Designing an antibody Fv against a MEKHLA domain-containing protein

The target was a MEKHLA domain-containing protein from a Flavobacteriales bacterium: MNKIEHIQNVLNSFEKLTGKALIYRKSPEEDFSQIENGKFVLVSHNGAEDPILNYGNQFALNLWEMNWSEFIKTPSRKTAESDLQSKRRKMLDTVLRQGYYDEYEGVRISSSGKRFKIKNAIIWNVNNEKGDYIGQAAYFNSLEYLT

The starting Fv, with its heavy and light chains each numbered sequentially, was: VH: QVQLQQSGPGLVKPSGTLSLTCAVSGASLEKGKVYSWVRQSPGRGLEWIGGIFNLTNTRYSPSLKSRVTMSVDQPKNQFSLHLTSVTAADTAVYYCARLDADSDYWGQGTLVTVSS VL: DIQLTQSPSSLSVSVGDRVTITCRASQANSKGLAWYQQKPGKAPKLLLYAADRLQSGVPSRFSGSGSGTDFTLTISSLQPEDFATYYCQHFYGLYFFGGGTKVEIK

Backbone model:
Amino acid sequence: MNKIEHIQNVLNSFEKLTGKALIYRKSPEEDFSQIENGKFVLVSHNGAEDPILNYGNQFALNLWEMNWSEFIKTPSRKTAESDLQSKRRKMLDTVLRQGYYDEYEGVRISSSGKRFKIKNAIIWNVNNEKGDYIGQAAYFNSLEYLT
Amino acid sequence: QVQLQQSGPGLVKPSGTLSLTCAVSGASLEKGKVYSWVRQSPGRGLEWIGGIFNLTNTRYSPSLKSRVTMSVDQPKNQFSLHLTSVTAADTAVYYCARLDADSDYWGQGTLVTVSS
Amino acid sequence: DIQLTQSPSSLSVSVGDRVTITCRASQANSKGLAWYQQKPGKAPKLLLYAADRLQSGVPSRFSGSGSGTDFTLTISSLQPEDFATYYCQHFYGLYFFGGGTKVEIK
């Protein structure tokens, strides 16, 4: 995966769908650096029937307690506990139909079993520059660990 | 079972305001849904007017956005359409709808005639 | 604004026929497309969303395909209850409908 190109697709898709910019845009390399090192979560998964995580910024890798190699092999459903996976799937199907979904709250789980509630998240469909659907992305900067 | 029931006048004078209300039964107004209005002119296709996304985000068709407002009334479990400065071109059957991920619920339709 | 072009505008067909309806979007979004069925005097009914996902309770003779800008609704073997008008709908921040395809008895 070309990470710089992928982040361009993620950011361009966000702007087309919402009419807003997620970050102040500069060169592709500067945009990637802002995302990679941001004090927020940005994650994405591919467009497969059982989607696999394909990007997480440094903050996201730390939150889910995974390295890059482990992260990009993980089915995205595994970020939710088994009893919450169907609710998460229904939300993602809503995003497929509506383009994006804002003010989302949901419970996720790290690789070590730490539970946290994400708050004010936004999820959107990601298309490449040819308009092909390539997956979904999520952004949030607010969370609460659960005991 | 979720049901949508429309109400409002079927006759509106030119330059007046078209006002319709959609009452939802069988479920509360919920985040994660789109509460929409769609119209269909006689002998023509469907036209999406706008929707209330996630109870907080309102989006309107570009062709209508200067004349349209939509709102929710959570205590009454209703959502509403207001279209101002109507002309004969606004004569249509108006539908309300709730769009879910895997299903839609539609009102019965209301023919609104703009009579000059 | 997204323009949706459906073809054909009408079809004259018989029970048992394979029916194919196409929808072309002026802007690509291969997952932002839905198909609706509408019978006279009735509200539209969702058949497929996300281009190829069948809505619950819709018969398996309905299928959707396509990517980018070109999408197809197929009815594998037309039944008497399938005579209706079919609309595609595209989402790209807003919703847009195609012009419709009327499927009539031959």

All structures and binding effects described here came from computational prediction, not from laboratory experiments.

The first candidate combined heavy p.Gly32His and p.Leu99His. The glycine's backbone had hydrogen-bonded to target Tyr101, while the leucine grazed target Arg97 and Gln98. Under these mutations, predicted affinity moved upward, and the candidate became the baseline. Heavy His32 lay against target Tyr101 and hydrogen-bonded to target Gln98 and the Asp102 backbone, whereas heavy His99 remained peripheral. Adding a polar ring in place of glycine may have helped, though neither mutation was tried alone.

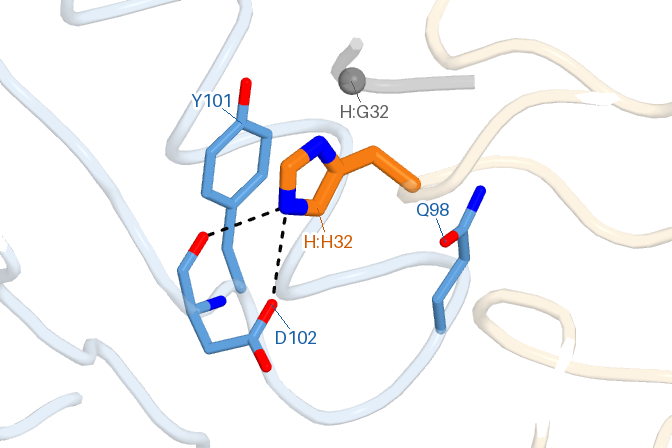
Heavy p.Gly32His, with the old residue in gray, the new one in orange, and target Gln98, Tyr101 and Asp102 in blue. Here and below, any dashes link polar atoms that lie close in one sampled model; the description keeps to bonds found in a majority of the models.

Light p.Phe91Arg replaced a ring that rested on target Arg97, Gln98 and Gly99. It probably impaired binding severely, according to the prediction, and was dropped. The binder could no longer be placed reliably on the target. A positive charge so close to target Arg97 was a plausible cause.

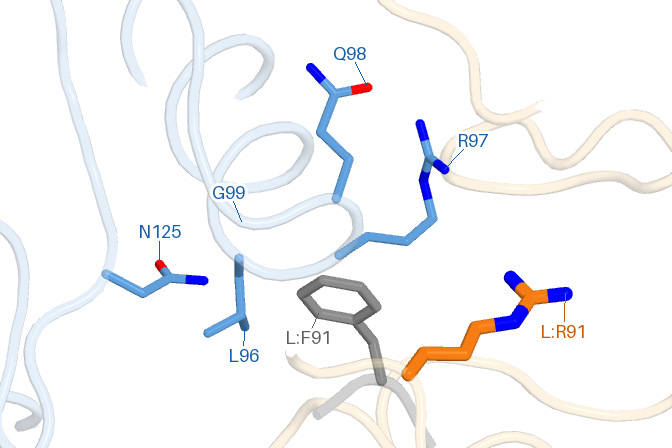
Light p.Phe91Arg with target Leu96, Arg97, Gln98 and Gly99.

The next candidate joined heavy p.Phe53Tyr and p.Asn57Pro with light p.Ser30Ala. The phenylalanine had leaned on target Gln98, the asparagine had brushed target Leu17 and Tyr100, and the serine had touched target Tyr133. Were the binder to take these on, the predicted result would be weaker binding, so the baseline stayed. Light Ala30 kept its contact, but heavy Tyr53 hardly reached target Gln98 and heavy Pro57 had no steady partner. That hinted at a disturbed heavy CDR2 loop.

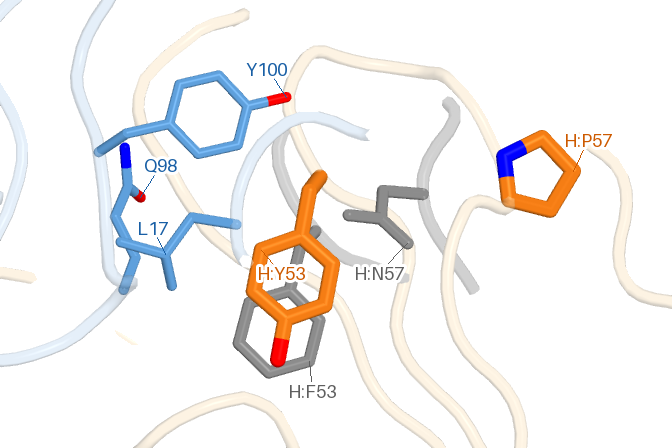
Heavy p.Phe53Tyr and p.Asn57Pro with target Leu17, Gln98 and Tyr100.

Heavy p.His32Tyr came with light p.Phe91Tyr. The histidine had engaged target Gln98, Tyr101 and Asp102, and the phenylalanine had covered target Arg97 through Gly99. Grafting both onto the baseline loosened its modelled grip, and they were discarded. Heavy Tyr32 contacted target Tyr101 and Asp102 but lost the bond to Gln98, while light Tyr91 shifted onto target Leu96 and Arg97. Either larger side chain might have fitted less comfortably.

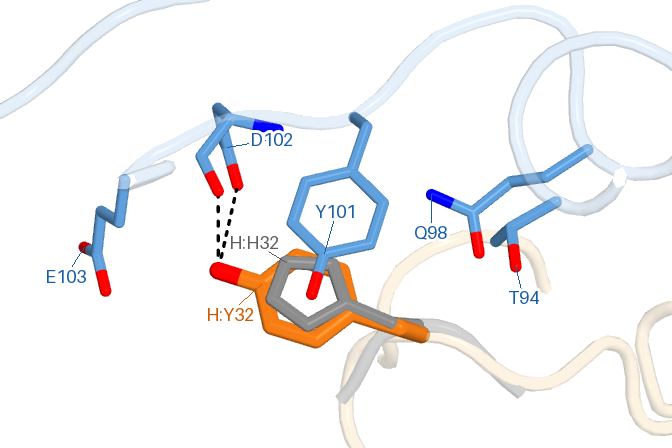
Heavy p.His32Tyr with target Gln98, Tyr101 and Asp102.

Another candidate combined light p.Phe91Tyr, at that same Arg97 patch of the target, with heavy p.Lys33Tyr and p.Ala101Ser. The lysine had skimmed target Gln98, and the alanine had sat against target Asp93 and Thr94. With these mutations, the predicted hold loosened sharply, and none was kept. Both heavy positions retained their contacts, light Tyr91 shifted as before, and heavy His32 lost its bond to target Gln98. These modest rearrangements did not explain so large a decline.

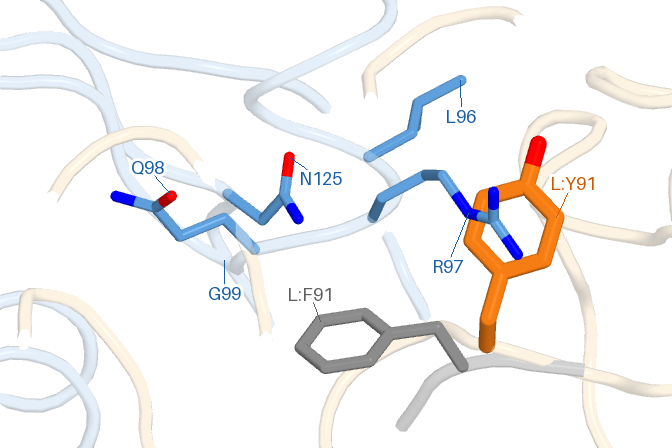
Light p.Phe91Tyr with target Leu96, Arg97, Gln98 and Gly99.

Light p.Gly93Asp added a side chain at a CDR3 position with no consistent target contact. Under this mutation, computed affinity rose, and it entered the baseline. Light Asp93 formed a salt bridge with target Lys16, and heavy Arg59 gained a hydrogen bond to the target Gln98 backbone. The benefit likely came from giving the loop a polar side chain able to reach that part of the target.

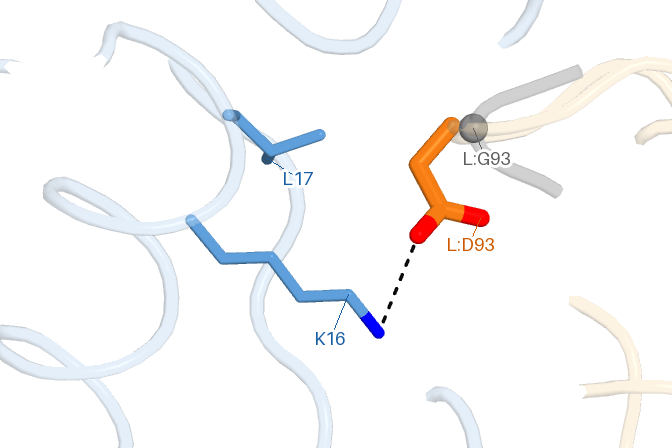
Light p.Gly93Asp with target Lys16 and Leu17.

Light p.Gly32Arg changed another glycine without a steady partner, this time in CDR1. It probably made little difference to predicted binding and was not retained. The arginine lay against target Leu96 and Tyr133 and hydrogen-bonded to target Asn127, but light Tyr92 lost its packing against target Leu17 and Asn125. The gains and losses may have cancelled.

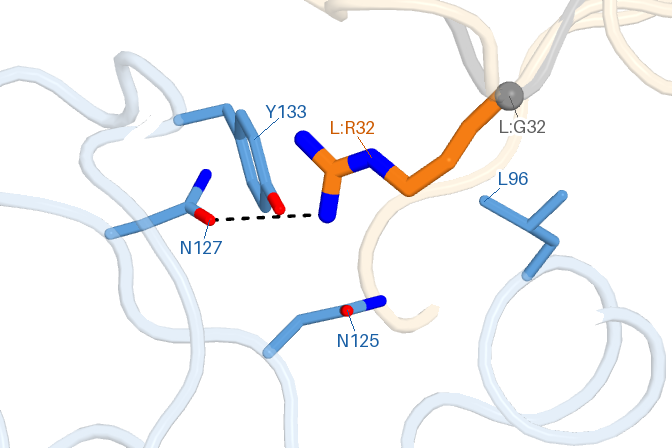
Light p.Gly32Arg with target Leu96, Asn127 and Tyr133.

Heavy p.His32Gln replaced the histidine that now rested on target Tyr101 and hydrogen-bonded to both the backbone and side chain of target Asp102. Were the binder to adopt it, the expected result would be a large loss of binding, so histidine stayed. Glutamine kept only the Tyr101 contact. Its flexible amide apparently could not reproduce the geometry of the compact ring.

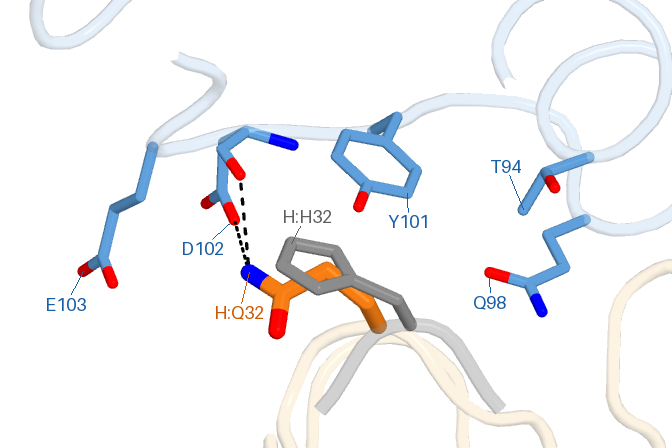
Heavy p.His32Gln with target Gln98, Tyr101 and Asp102.

Heavy p.Thr56Glu was tried together with light p.Phe91Leu and p.Tyr92Asn. The threonine had grazed target Tyr100, the phenylalanine now touched target Leu96 and Arg97, and the tyrosine contacted target Leu17, Asn125 and Asn127. Grafting the set onto the baseline improved its predicted grip, and all three were carried forward.

Heavy Glu56 made a salt bridge with target Lys20 and a hydrogen bond to target Tyr100, despite lying near the similarly charged target Asp102. Light Leu91 stayed against target Arg97, and light Asn92 hydrogen-bonded to target Asn125. The new polar pairings may have outweighed the lost aromatic packing, but the credit belonged to the set.

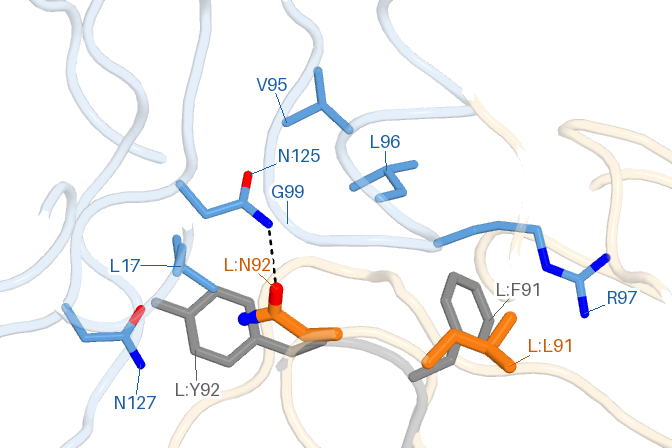
Light p.Tyr92Asn and p.Phe91Leu with target Leu17, Leu96, Arg97, Asn125 and Asn127.

Light p.Leu91Tyr and p.Asn92Ser revisited those contacts with target Arg97 and Asn125. With this pair, the modelled hold was essentially unchanged, and the baseline stood. Light Tyr91 covered target Leu96 and Arg97, while light Ser92 made only glancing contacts. Extra packing perhaps offset the missing hydrogen bond, and tyrosine at light position 91 seemed tolerable in this setting.

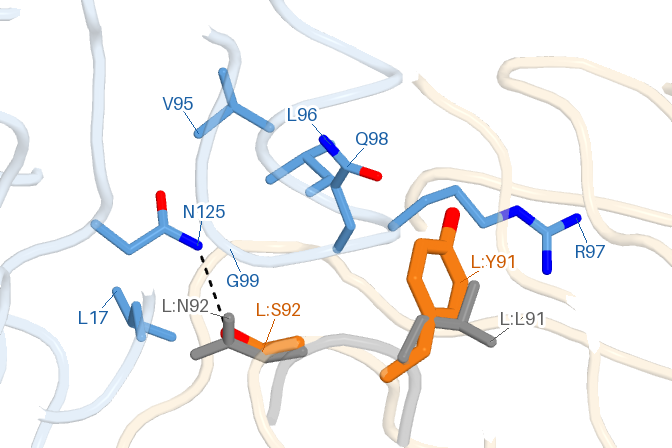
Light p.Asn92Ser and p.Leu91Tyr with target Leu96, Arg97 and Asn125.

Heavy p.Asn54Gln lengthened a CDR2 residue that touched target Tyr100 and hydrogen-bonded to target Gln98 and Asp102. Under this mutation, predicted affinity fell steeply, and it was rejected. Glutamine bonded to target Gln98 and the Tyr100 backbone, but not to Asp102. Heavy His32 also lost its bond to the target Asp102 side chain, and heavy Glu56 lost its links to target Lys20 and Tyr100. One extra methylene seemed enough to upset the surrounding polar network.

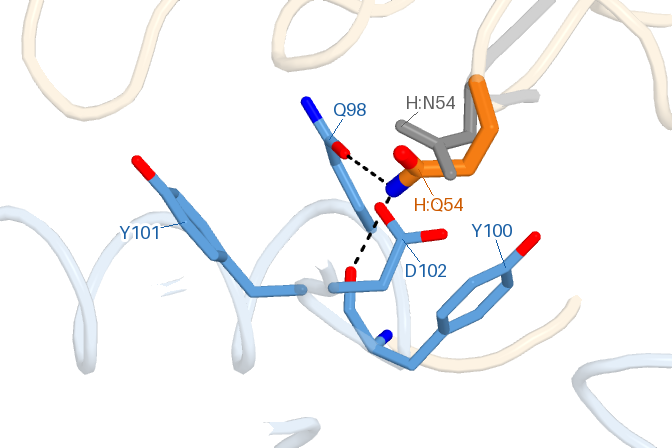
Heavy p.Asn54Gln with target Gln98, Tyr100 and Asp102.

Heavy p.Lys33Ser shortened a CDR1 residue that only just reached target Gln98. It probably impaired binding, going by the model, and lysine was kept. Serine made the same faint contact, but heavy Glu56, Ala101 and Ser103 lost contacts with target Tyr100, Asp93 and Arg97, respectively. The lysine may have supported the loops indirectly, which would also fit the earlier decline when tyrosine stood here.

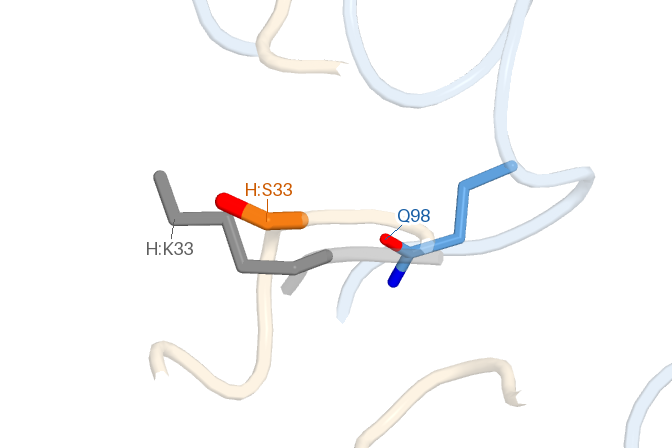
Heavy p.Lys33Ser with target Gln98.

Heavy p.Ser103Arg was paired with light p.Asp93Asn. The serine's backbone had bonded to target Arg97, and the aspartate had paired with target Lys16. Were the binder to take on both, the prediction was for no real change in binding, and neither was adopted. Heavy Arg103 merely brushed target Arg97, while light Asn93 settled against target Leu17. The salt bridge thus seemed replaceable by another nearby contact, at least in this combination.

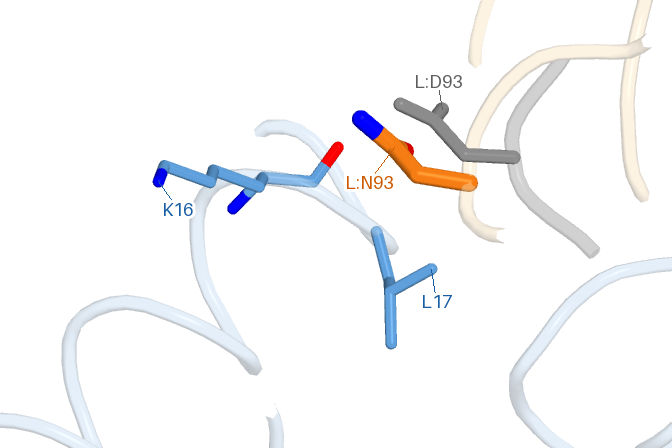
Light p.Asp93Asn with target Lys16 and Leu17.

Heavy p.Glu56Trp put a large aromatic group where glutamate had engaged target Lys20 and Tyr100, close to Asp102. Grafting it onto the baseline loosened the computed grip, so glutamate remained. Tryptophan lay against target Lys20 without the salt bridge or the hydrogen bond. Those polar links were apparently worth more than the added packing and the relief of charge repulsion.

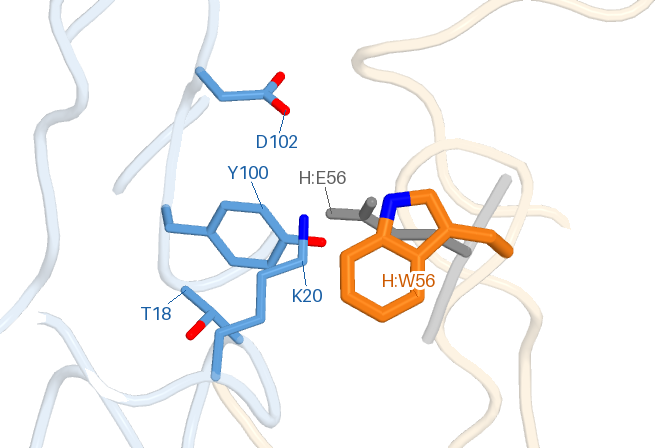
Heavy p.Glu56Trp with target Lys20, Tyr100 and Asp102.

Light p.Ser30Thr added a methyl group to a residue resting on target Tyr133. With it, the predicted hold stayed about the same, and the baseline was retained. Threonine only skimmed that ring, suggesting that close packing here contributed little.

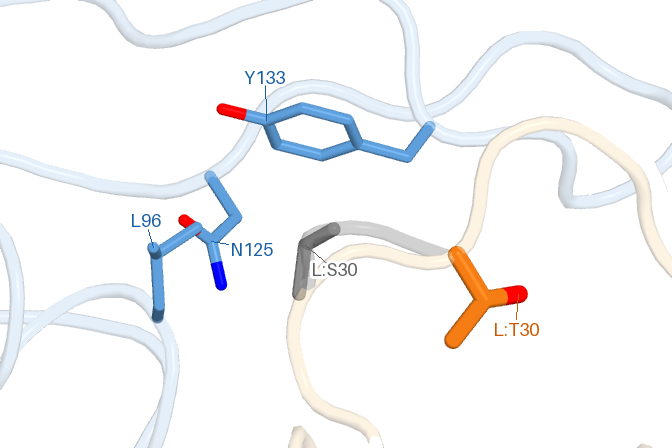
Light p.Ser30Thr with target Leu96, Asn125 and Tyr133.

Heavy p.Asn54Ile and p.His99Arg came with light p.Gly32Ser. The asparagine had contacted target Gln98, Tyr100 and Asp102, the histidine had leaned on target Arg97, and the glycine had grazed target Leu96. Under these mutations, predicted affinity dropped a long way, and they were set aside. No trustworthy arrangement of the complex emerged. Losing the asparagine's amide or placing a positive charge beside target Arg97 could have been responsible, but the effects could not be separated.

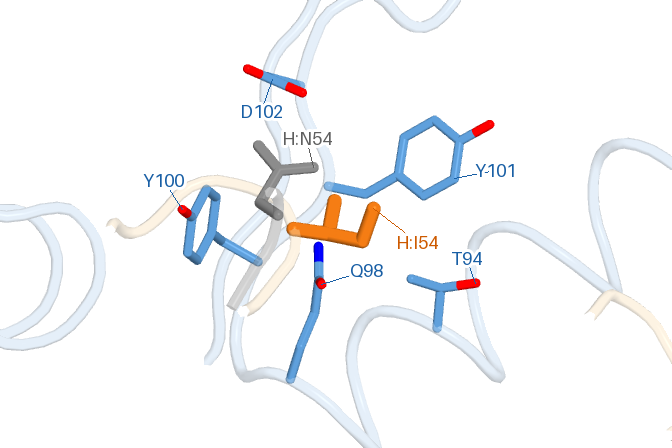
Heavy p.Asn54Ile, laid onto the earlier design's pose, with target Gln98, Tyr100 and Asp102.

Heavy p.Asp102Gly removed a CDR3 side chain that hardly touched target Lys90. It probably made no appreciable difference to modelled binding and was not kept. Glycine made only a faint contact with target Asp93, so this position likely mattered little to the interface.

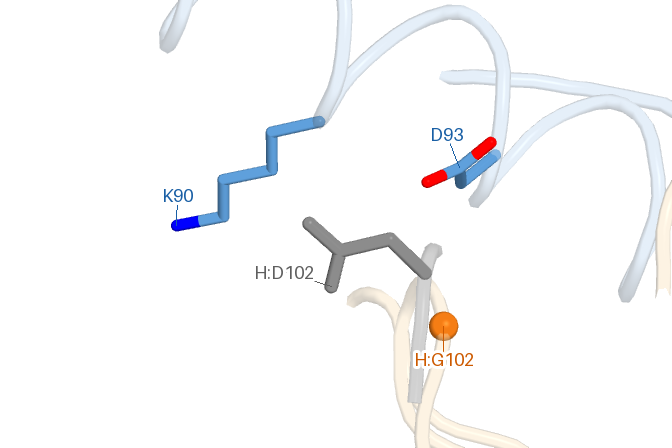
Heavy p.Asp102Gly with target Lys90 and Asp93.

The best design overall carried heavy p.Gly32His, p.Thr56Glu and p.Leu99His, plus light p.Phe91Leu, p.Tyr92Asn and p.Gly93Asp. It was predicted to bind far better than the starting Fv, with a confidently modelled interface.

Its sequence was: VH: QVQLQQSGPGLVKPSGTLSLTCAVSGASLEKHKVYSWVRQSPGRGLEWIGGIFNLENTRYSPSLKSRVTMSVDQPKNQFSLHLTSVTAADTAVYYCARHDADSDYWGQGTLVTVSS VL: DIQLTQSPSSLSVSVGDRVTITCRASQANSKGLAWYQQKPGKAPKLLLYAADRLQSGVPSRFSGSGSGTDFTLTISSLQPEDFATYYCQHLNDLYFFGGGTKVEIK

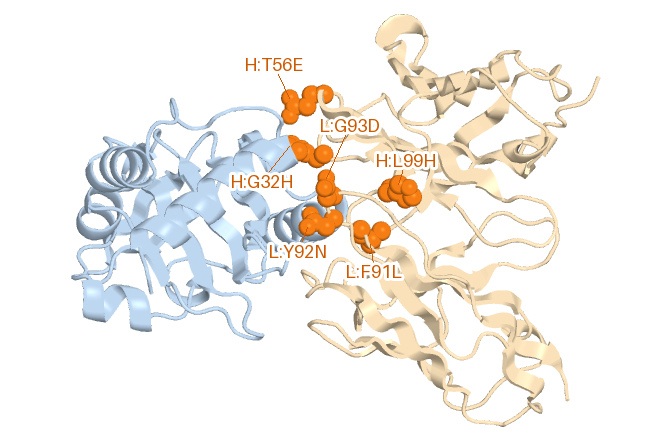
The whole final complex, with the target in pale blue, the binder in pale orange, and side chains that differ from the start as orange spheres.

The predictions favored a binder that surrounded target Arg97 and Gln98. Heavy Asp104 supplied the arginine's counter-charge, light Tyr36 hydrogen-bonded to it, and heavy His99, light Leu91 and light Tyr95 packed around it, while heavy Val34 and Phe53 met the glutamine. Along target Tyr100 through Asp102, they favored closely fitted polar side chains: histidine at heavy 32, asparagine at heavy 54, and glutamate at heavy 56, which also reached target Lys20. Near target Lys16, aspartate beat glycine at light 93, although asparagine appeared workable in one combination.

The changes to avoid, on these predictions, were glutamine at heavy 32 or 54, tryptophan at heavy 56, and arginine at light 91, where uncharged, largely hydrophobic residues fitted. Heavy Lys33 was worth keeping despite its scant contact. Light 30, light 32 and heavy 102 each tolerated a lone mutation, but with no predicted gain.